# Reading an antibody interface with TatB

The target was the preprotein translocase subunit TatB from a Nitrososphaerota archaeon, or possibly one domain of it.

Target sequence: MSKEIEISNEEITELETNSSSIDMEGEVCPYPQIIAREELKKIEPGGIVIIKTDHVMATKAVPQSVIEEISKYGIWKSGAGQYKIVLWKKSK

Starting antibody Fv, heavy and light variable domains: VH: EVQLVQSGAEVKKPGASVKVSCKASGYNLTYSSMHWVRQAPGQGLEWIGYIFPYIGETTYRRKFQGRVTMTADTSTSTVYMELSSLRSEDTAVYYCARLRSRGSRGHYWGQGTLVTVSS VL: DVQVTQSPSSLSASVGDRVTITCRSSQSVLDSDGYNLLSWYLHKPGKAPQLLIYEASNRASGVPDRFSGSGSGTDFTLTISSLQPEDFATYYCQQVDNSLFTFGQGTKVEIK

Co-folded model of the target and the binder:
């Protein structure tokens, strides 16, 4: 019943074709959360924000910080400890 | 190619202020912390602080609080560091740097700016 | 504030020597994900500092394998297994704690 969905390697490639990842690797809290919130304001309803991080705690904190602004989210993990947080802005 | 290009050398008198610029190209300055580090003659590297340009939030080493101000102009991809109430011991090469808390990717340094404080 | 102390402050060695530099932090450098937030830099006059080692033990891209880092928590070592003429420089450890970056005082390596 969570808003979290699984994202395959094929899906993340397709998602990044249609939007760019924001590179937040090496940045600490709360900057990824701030970026997520502000970037979600800039995009159209139903649009996507993708945040790249190497902090596993950001994969929990970022979606929670914007949970009321998104319809769903996904966490993609590389085998090398890199994560992409995909946030779908609510449609209205 | 990522580049950090700093303003030229400065000569100042004690009590004055200096403002050093750092122009970033090859990446989006807006989403990354920019740090300032200095080295006085015969001394080691000294971290001053950083700015997170998106919101203009800064963190300074306690020693510099009250004398340093960092600002960012994302429209020109430029970060500034201003140091006030200059003393002779502020003579140093000042570097801007994109530093990350972890990993090796995305670390970049400017060429350095010599600031000389003399009577 | 975290204290970061390097030893020795300077040393003189011959080409081919094994060189060991230590770094001690007053607080653990482990982050919440279990990574040691400890880096080693090489700095030569007139040049920007160069990252050698990140996360205590990983060589940055292009760094020769004669450079190695080890340690965990508070005690760290940079080793140059066979000193080369181009390795004379000042070496700094650098740690991160609560978004504050701290450099050690540096170790000057002179080649005889």
């Amino acid at each position: 019943m969570s808003k979290e969905i699984e994202i395959s390697n094929e899906e993340i490639t397709e998602l990044e074709t249609n939007s760019s990842s924001i590179d937040m690797e090496g940045e600490v809290c709360p900057y990824p959360q701030i970026i997520a919130r502000e970037e979600l304001k800039k995009i159209e309803p139903g649009g996507i924000v993708i945040i790249k991080t190497d902090h596993v705690m950001a994969t929990k904190a970022v979606p929670q910080s914007v949970i009321e602004e998104i319809s769903k989210y996904g966490i993609w993990k590389s085998g090398a400890g890199q994560y992409k947080i995909v946030l779908w802005k609510k449609s209205k | 190619e990522v580049q950090l290009v700093q303003s030229g050398a400065e000569v100042k008198k004690p009590g004055a202020s200096v403002k050093v610029s750092c122009k970033a190209s090859g990446y989006n300055l807006t989403y990354s912390s920019m740090h300032w580090v200095r080295q006085a003659p015969g001394q080691g590297l000294e971290w001053i602080g950083y700015i997170f340009p998106y919101i203009g939030e800064t963190t300074y080493r306690r020693k510099f609080q009250g004398r340093v101000t960092m600002t960012a102009d994302t429209s020109t991809s430029t970060v500034y560091m201003e140091l006030s109430s200059l003393r002779s011991e502020d003579t140093a090469v000042y570097y801007c740097a994109r530093l990350r808390s972890r990993g090796s990717r995305g670390h970049y340094w400017g060429q350095g700016t010599l600031v000389t404080v003399s009577s | 504030d975290v204290q970061v102390t390097q030893s020795p402050s300077s040393l003189s060695a011959s080409v081919g020597d094994r060189v060991t530099i230590t770094c001690r932090s007053s607080q653990s450098v482990l982050d919440s994900d279990g990574y040691n937030l400890l880096s080693w830099y090489l700095h030569k006059p007139g040049k920007a500092p160069q990252l050698l080692i990140y996360e205590a033990s990983n060589r940055a891209s292009g760094v020769p394998d004669r450079f190695s880092g080890s340690g965990s928590g508070t005690d760290f070592t940079l080793t140059i297994s066979s000193l080369q003429p181009e390795d004379f420089a000042t070496y700094y450890c650098q740690q991160v704690d609560n978004s504050l970056f701290t450099f050690g005082q540096g170790t000057k390596v002179e080649i005889k």

Numbering runs sequentially along each chain, and antibody residues are marked heavy or light. All structures and binding effects were computed, not measured, and may be mistaken.

The site on the target combined an acidic loop from I22 to V28, a helical face bearing Y31, I34, I35, E38, E39 and K42, and a patch from D54 to M57. In the starting model, CDR-H2 lay against the helix, CDR-H1 reached both helix and loop, and the arginine-rich CDR-H3 met the loop and, with CDR-L1, the patch. Each mutant was made from the running best, initially the starting design, and compared with it.

## The helical face and the acidic loop

With heavy I55W in place, predicted binding fell. Tryptophan rested on target I34 as isoleucine had, but contacts shifted elsewhere, and heavy R100 lost its salt bridge to target E25. The bulky indole may have nudged the antibody out of position without finding a new partner.

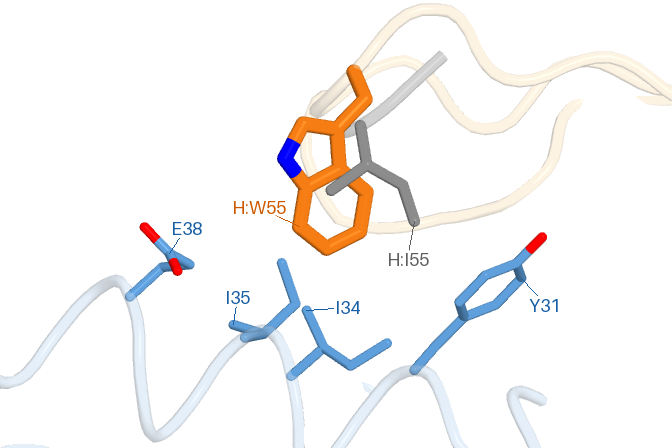
Heavy I55W is shown with the old side chain in gray, the new one in orange, and target Y31, I34, I35 and E38 in blue. Only one of the repeated predictions is pictured each time, with dashes for its possible hydrogen bonds; the text follows the consensus of the predictions, so the two can differ.

Heavy Y50H, compared with the running best, produced equivalent predicted binding and was not kept. Tyrosine had leaned on target Y31 and hydrogen-bonded to it, whereas histidine only grazed it. The contacts did not explain why this loss was tolerated.

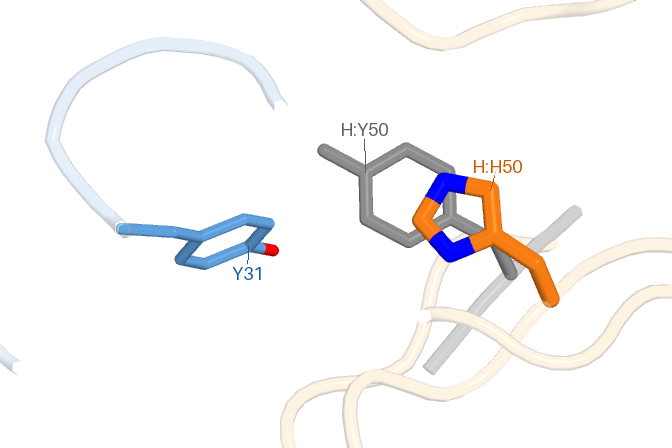
Heavy Y50H is shown beside target Y31.

For binding to the target, heavy Y54P with heavy R105P was predicted to be very harmful. The tyrosine had lain against target I35 and E38 and hydrogen-bonded to E39 and K42, while the arginine had paired with target E25. The mutant could not be placed reliably on the target. Proline removes these side-chain groups and constrains the backbone, so either edit could have been responsible.

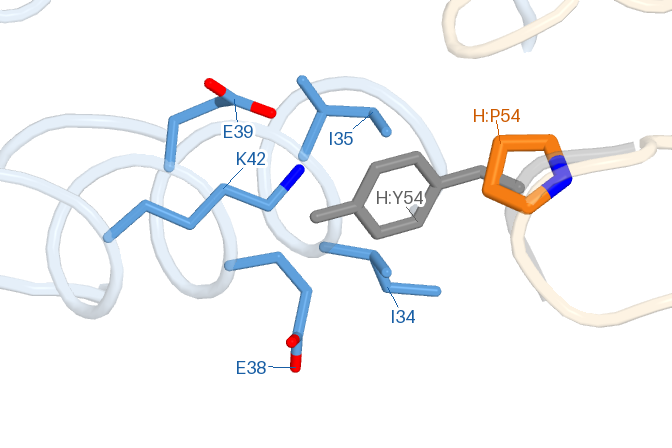
Heavy Y54P is shown with target I34, I35, E38, E39 and K42.

Heavy Y54I was evaluated next, and the result was a looser predicted binder than the running best. Isoleucine merely brushed target I35, E39 and K42, without the tyrosine's hydrogen bonds. A short, branched side chain probably could not reach across this part of the helix.

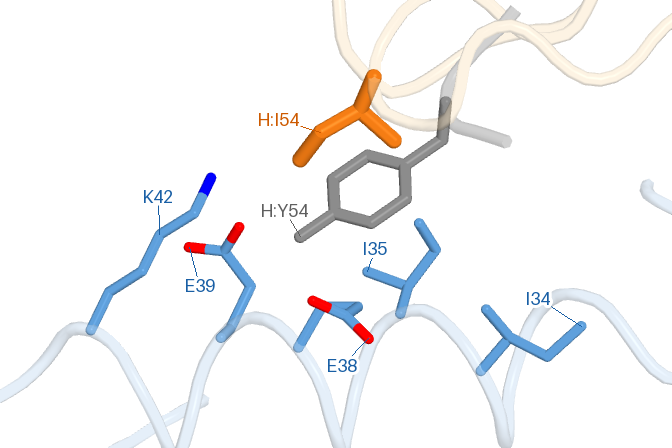
Heavy Y54I is shown with target I34, I35, E38, E39 and K42.

With heavy R100Y in place, modelled binding stayed level, and arginine was retained. Tyrosine still lay along target E25 and G26, but gave up the salt bridges to D23 and E25 and the hydrogen bond to the E25 backbone. Heavy R98 also lost target D23, while heavy R105 picked it up, which suggests that the CDR-H3 arginines could partly cover for one another.

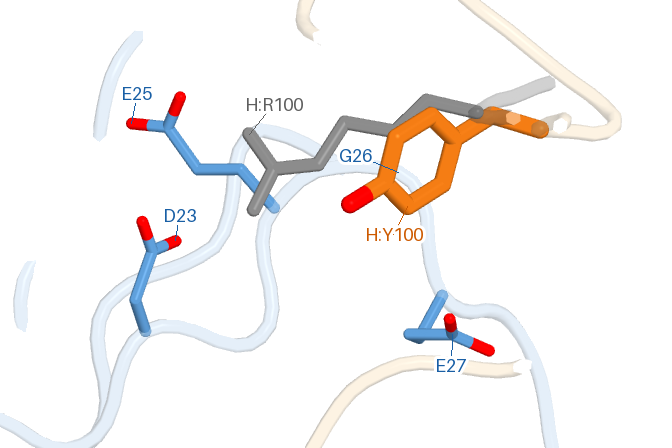
Heavy R100Y is shown with target D23, E25, G26 and E27.

Heavy E57D, set against the running best, produced tighter predicted binding and was carried forward. At this CDR-H2 position, both acids touched target Y31 and hydrogen-bonded to it, so the contacts alone did not explain the gain. Aspartate is one methylene shorter and may have given up less flexibility to make the same bond.

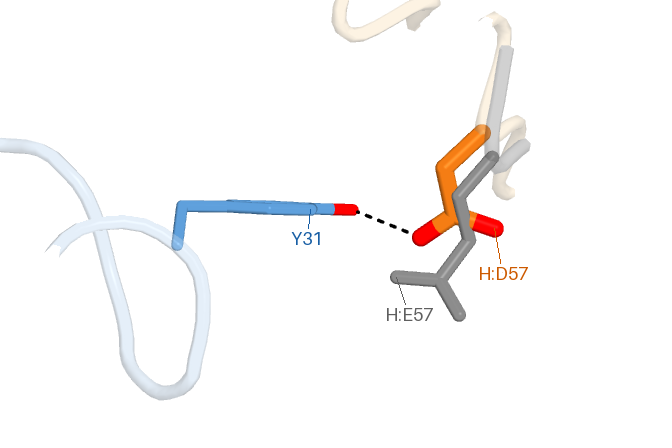
Heavy E57D is shown beside target Y31.

For predicted binding, heavy S33Y was severely harmful. This CDR-H1 serine had hydrogen-bonded to target E27 through both backbone and side chain, and with tyrosine no trustworthy arrangement of the complex emerged. A large ring probably did not fit where the chains came so close.

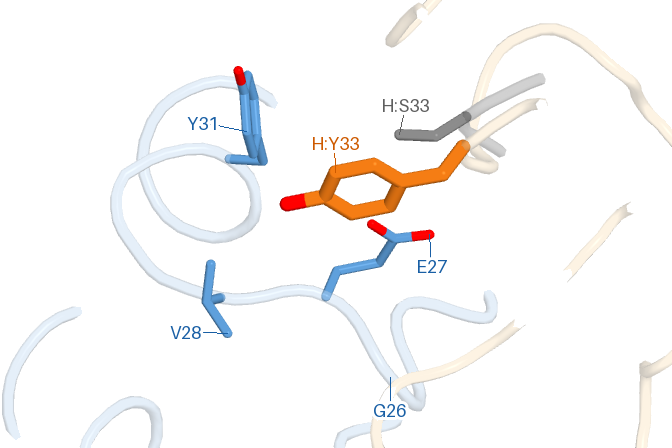
Heavy S33Y is shown with target G26, E27, V28 and Y31.

The next edit was heavy S101D, and the mutant was predicted to bind as tightly as the running best. Serine's hydrogen bonds to the backbone of target G26 gave way to simple contact with G26 and a hydrogen bond to target H55. The exchange appeared roughly even, and serine stayed.

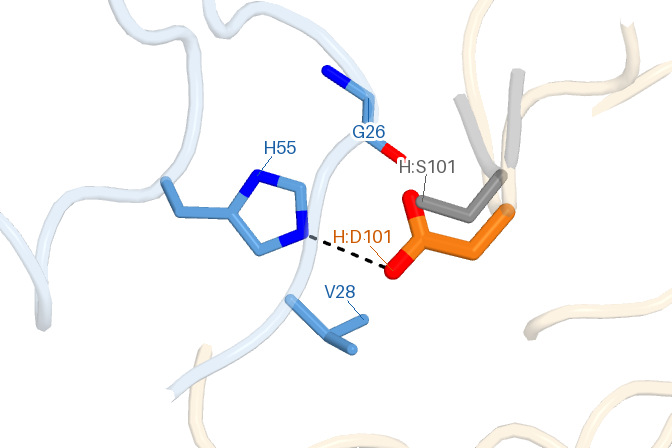
Heavy S101D is shown with target G26, V28 and H55.

With heavy R98Y and heavy R100H in place, computed binding fell. Both arginines' salt bridges to the acidic loop disappeared. The tyrosine scarcely reached target E25, while the histidine stayed against E25 and G26 and hydrogen-bonded to target D54 and the G26 backbone. Heavy R105 again took up target D23, but perhaps could not offset so much lost positive charge. Neither edit was tested alone.

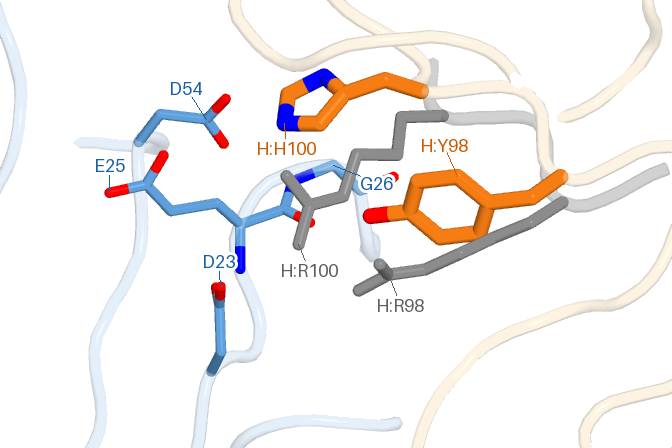
Heavy R98Y and heavy R100H are shown with target D23, E25, G26 and D54.

Heavy Y54I, now compared with a running best that carried heavy D57, again produced looser predicted binding. Isoleucine settled against target I35 but lacked the tyrosine's contact with E38 and its hydrogen bonds to E39 and K42. The preference for tyrosine thus held in both backgrounds.

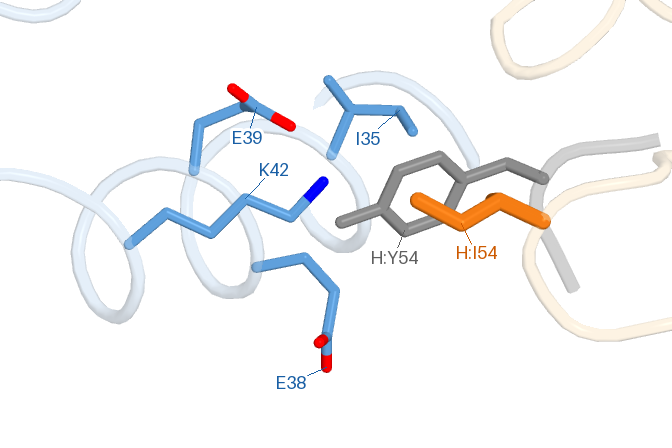
Heavy Y54I is shown with target I35, E38, E39 and K42.

## The patch around target V56 and the helical face

For binding to the target, light D33L was predicted to be harmful. In the running best, this CDR-L1 aspartate touched target H55 and V56 and hydrogen-bonded to the V56 backbone. Leucine met target V56 and M57, but its hydrocarbon side chain could not replace that bond. This was a plausible cost, although heavy Y31 also lost its hold on target E39.

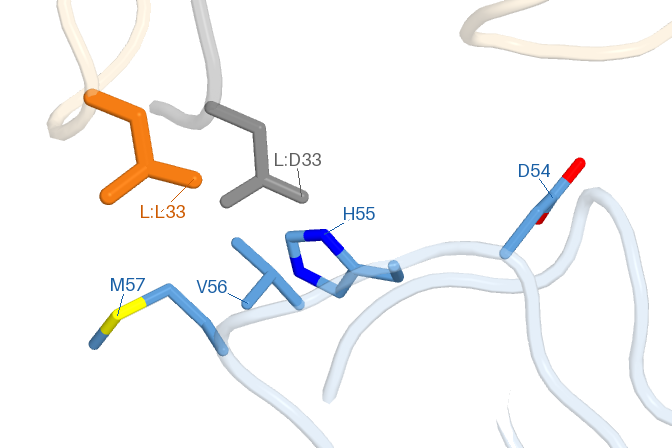
Light D33L is shown with target D54, H55, V56 and M57.

When heavy Y31R was evaluated, the result was a looser predicted binder. The tyrosine had covered target I22, I35 and E39 and hydrogen-bonded to E39. Arginine kept target I35 and formed a salt bridge with E39, but lost I22 and brought its positive charge near K42. Repulsion and reduced packing probably outweighed the new ion pair, a reason to check the neighbors of any acid before pairing it.

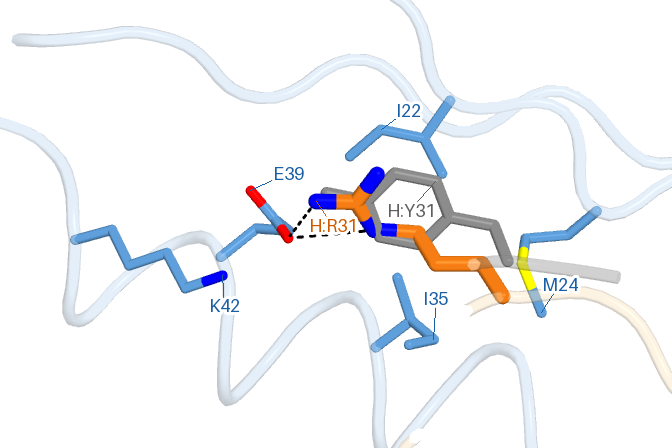
Heavy Y31R is shown with target I22, M24, I35, E39 and K42.

With heavy Y54L in place, predicted binding dropped. Leucine preserved the contacts with target I35 and E38 but not the hydrogen bonds to E39 and K42, and CDR-H3 lost salt bridges to the acidic loop. As with isoleucine, hydrophobic character alone seemed insufficient to replace tyrosine.

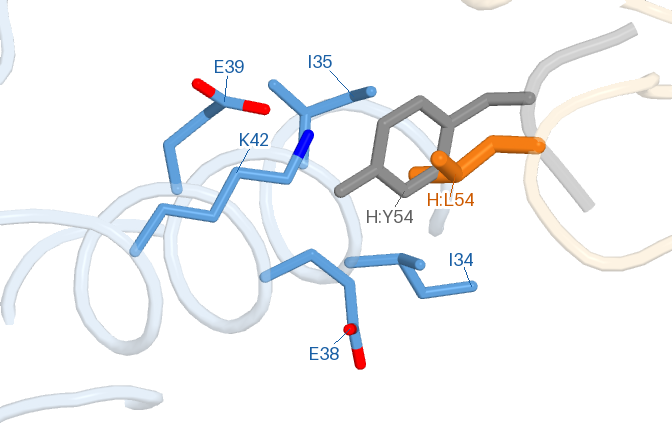
Heavy Y54L is shown with target I34, I35, E38, E39 and K42.

Heavy F52K, compared with the running best, produced much looser modelled binding. Phenylalanine had nestled among target M24, E27, Y31 and I35, where loop and helix met. Lysine formed a salt bridge with target E27 and still touched target Y31, but lost M24 and I35. Nearby, heavy Y50 parted from target Y31, and heavy I55 from target I34. A flexible, charged chain was apparently a poor filling for this largely nonpolar space.

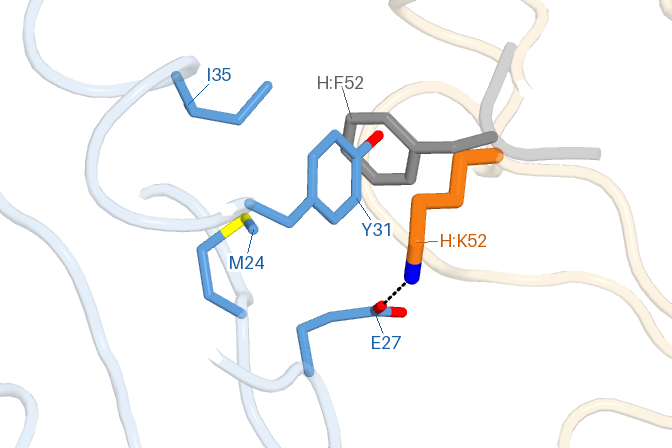
Heavy F52K is shown with target M24, E27, Y31 and I35.

For predicted binding, light D33N was detrimental. Although similar to aspartate in size, asparagine lost the hydrogen bond to the target V56 backbone and only skimmed H55, V56 and M57. Together with the leucine result, this suggested a preference for a carboxylate, a stronger hydrogen-bond acceptor than an amide.

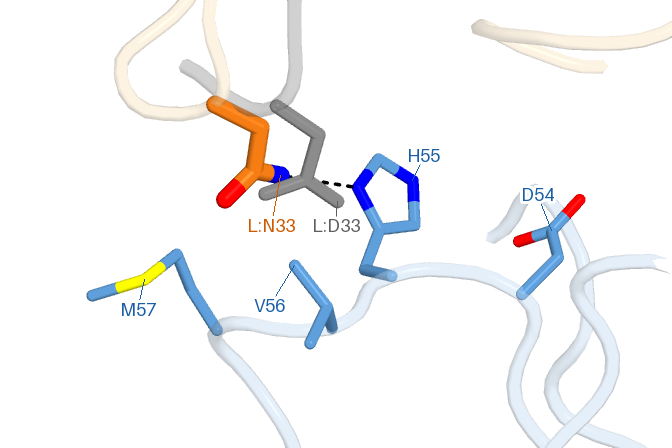
Light D33N is shown with target D54, H55, V56 and M57.

Heavy D57M and light D33W were evaluated together, and the mutant was predicted to be a far looser binder. Methionine stayed against target Y31 without the hydrogen bond. Tryptophan lay on target M57, giving up H55, V56 and the backbone bond. Each edit replaced a hydrogen-bonding acid with hydrophobic bulk, and their shares of the loss could not be separated.

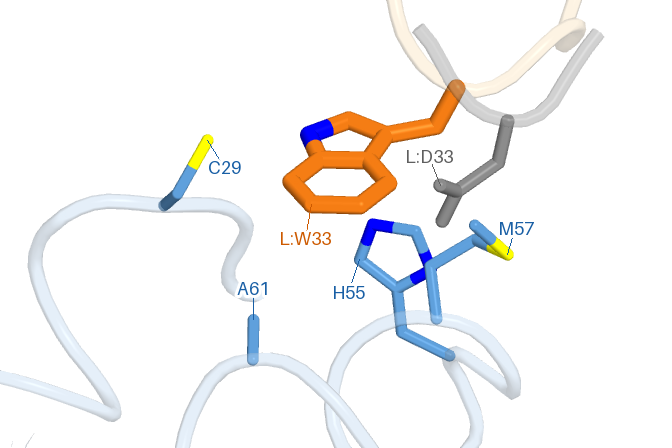
Light D33W is shown with target C29, H55, M57 and A61, with the old binder laid onto the new pose.

## The light-chain side of the interface

With light S99I in place, predicted binding rose, and the edit joined heavy E57D in the running best. This CDR-L3 serine had hardly reached target V28, whereas isoleucine sat against it. The added hydrophobic contact probably accounted for the gain, which came even though heavy Y54 lost its hydrogen bond to target E39.

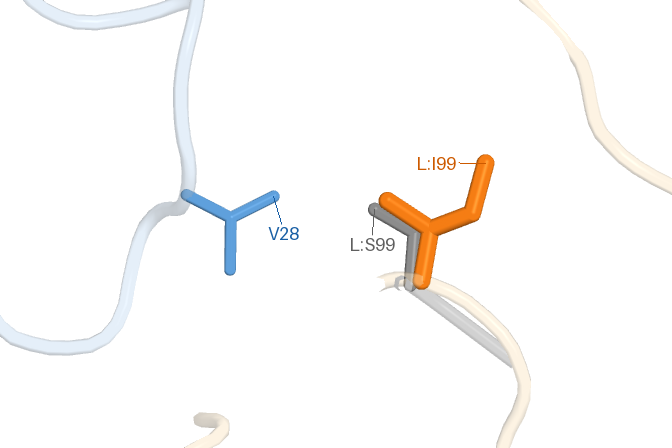
Light S99I is shown beside target V28.

Heavy T30A with light D33E, compared with the running best, produced tighter predicted binding, and both were kept. Neither threonine nor alanine at heavy position 30 made lasting contact with the target. Light D33 had touched target V56 and bonded to its backbone, while glutamate lay along H55, V56 and M57 and hydrogen-bonded to the backbones of both V56 and M57. The longer reach of the carboxylate was the likelier explanation, but no mutant isolated either edit.

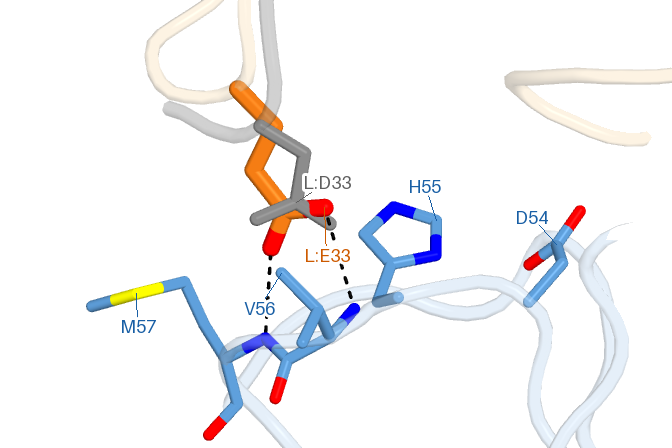
Light D33E is shown with target D54, H55, V56 and M57.

## The whole interface

The best design overall carried heavy T30A, heavy E57D, light D33E and light S99I. Its interface was modelled with confidence, and its predicted binding was far better than that of the start.

Final sequence: VH: EVQLVQSGAEVKKPGASVKVSCKASGYNLAYSSMHWVRQAPGQGLEWIGYIFPYIGDTTYRRKFQGRVTMTADTSTSTVYMELSSLRSEDTAVYYCARLRSRGSRGHYWGQGTLVTVSS VL: DVQVTQSPSSLSASVGDRVTITCRSSQSVLDSEGYNLLSWYLHKPGKAPQLLIYEASNRASGVPDRFSGSGSGTDFTLTISSLQPEDFATYYCQQVDNILFTFGQGTKVEIK

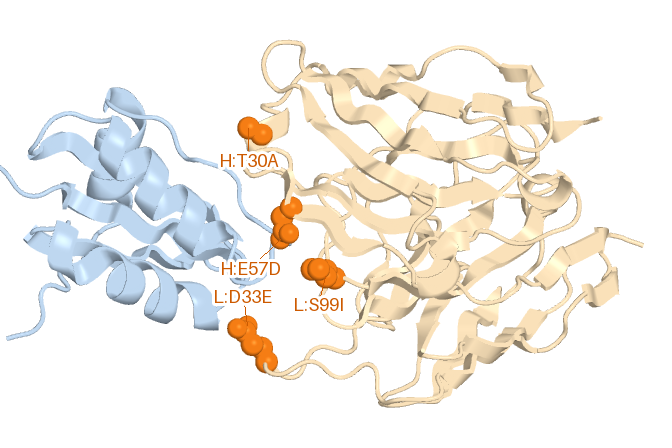
The final complex is shown with the target in pale blue, the binder in pale orange, and side chains that differ from the start as orange spheres.

Along the target's helix, the predictions favored aromatic side chains: phenylalanine at heavy 52 and tyrosine at heavy 31 and 54. Heavy Y54 kept its packing but no hydrogen bonds in the final model, so its ring may have mattered more than its hydroxyl. Isoleucine was preferred to tryptophan at heavy 55 and aspartate to glutamate at heavy 57, while heavy 50 tolerated histidine.

At the acidic loop, they favored a small hydrogen-bonding residue at heavy 33, a positively charged CDR-H3, and hydrophobic isoleucine at light 99 against target V28. Heavy 100 and 101 each allowed some change. At the backbone of target V56 and M57, they favored an acid at light 33, with glutamate in the best design.

The predictions argued against extra bulk at heavy 33 or 55, aliphatic replacements at heavy 54, neutral residues at light 33, prolines at heavy 54 and 105 together, and removing the arginines at heavy 98 and 100 together. They also disfavored trading the rings at heavy 31 or 52 for positive charges, even when a salt bridge formed.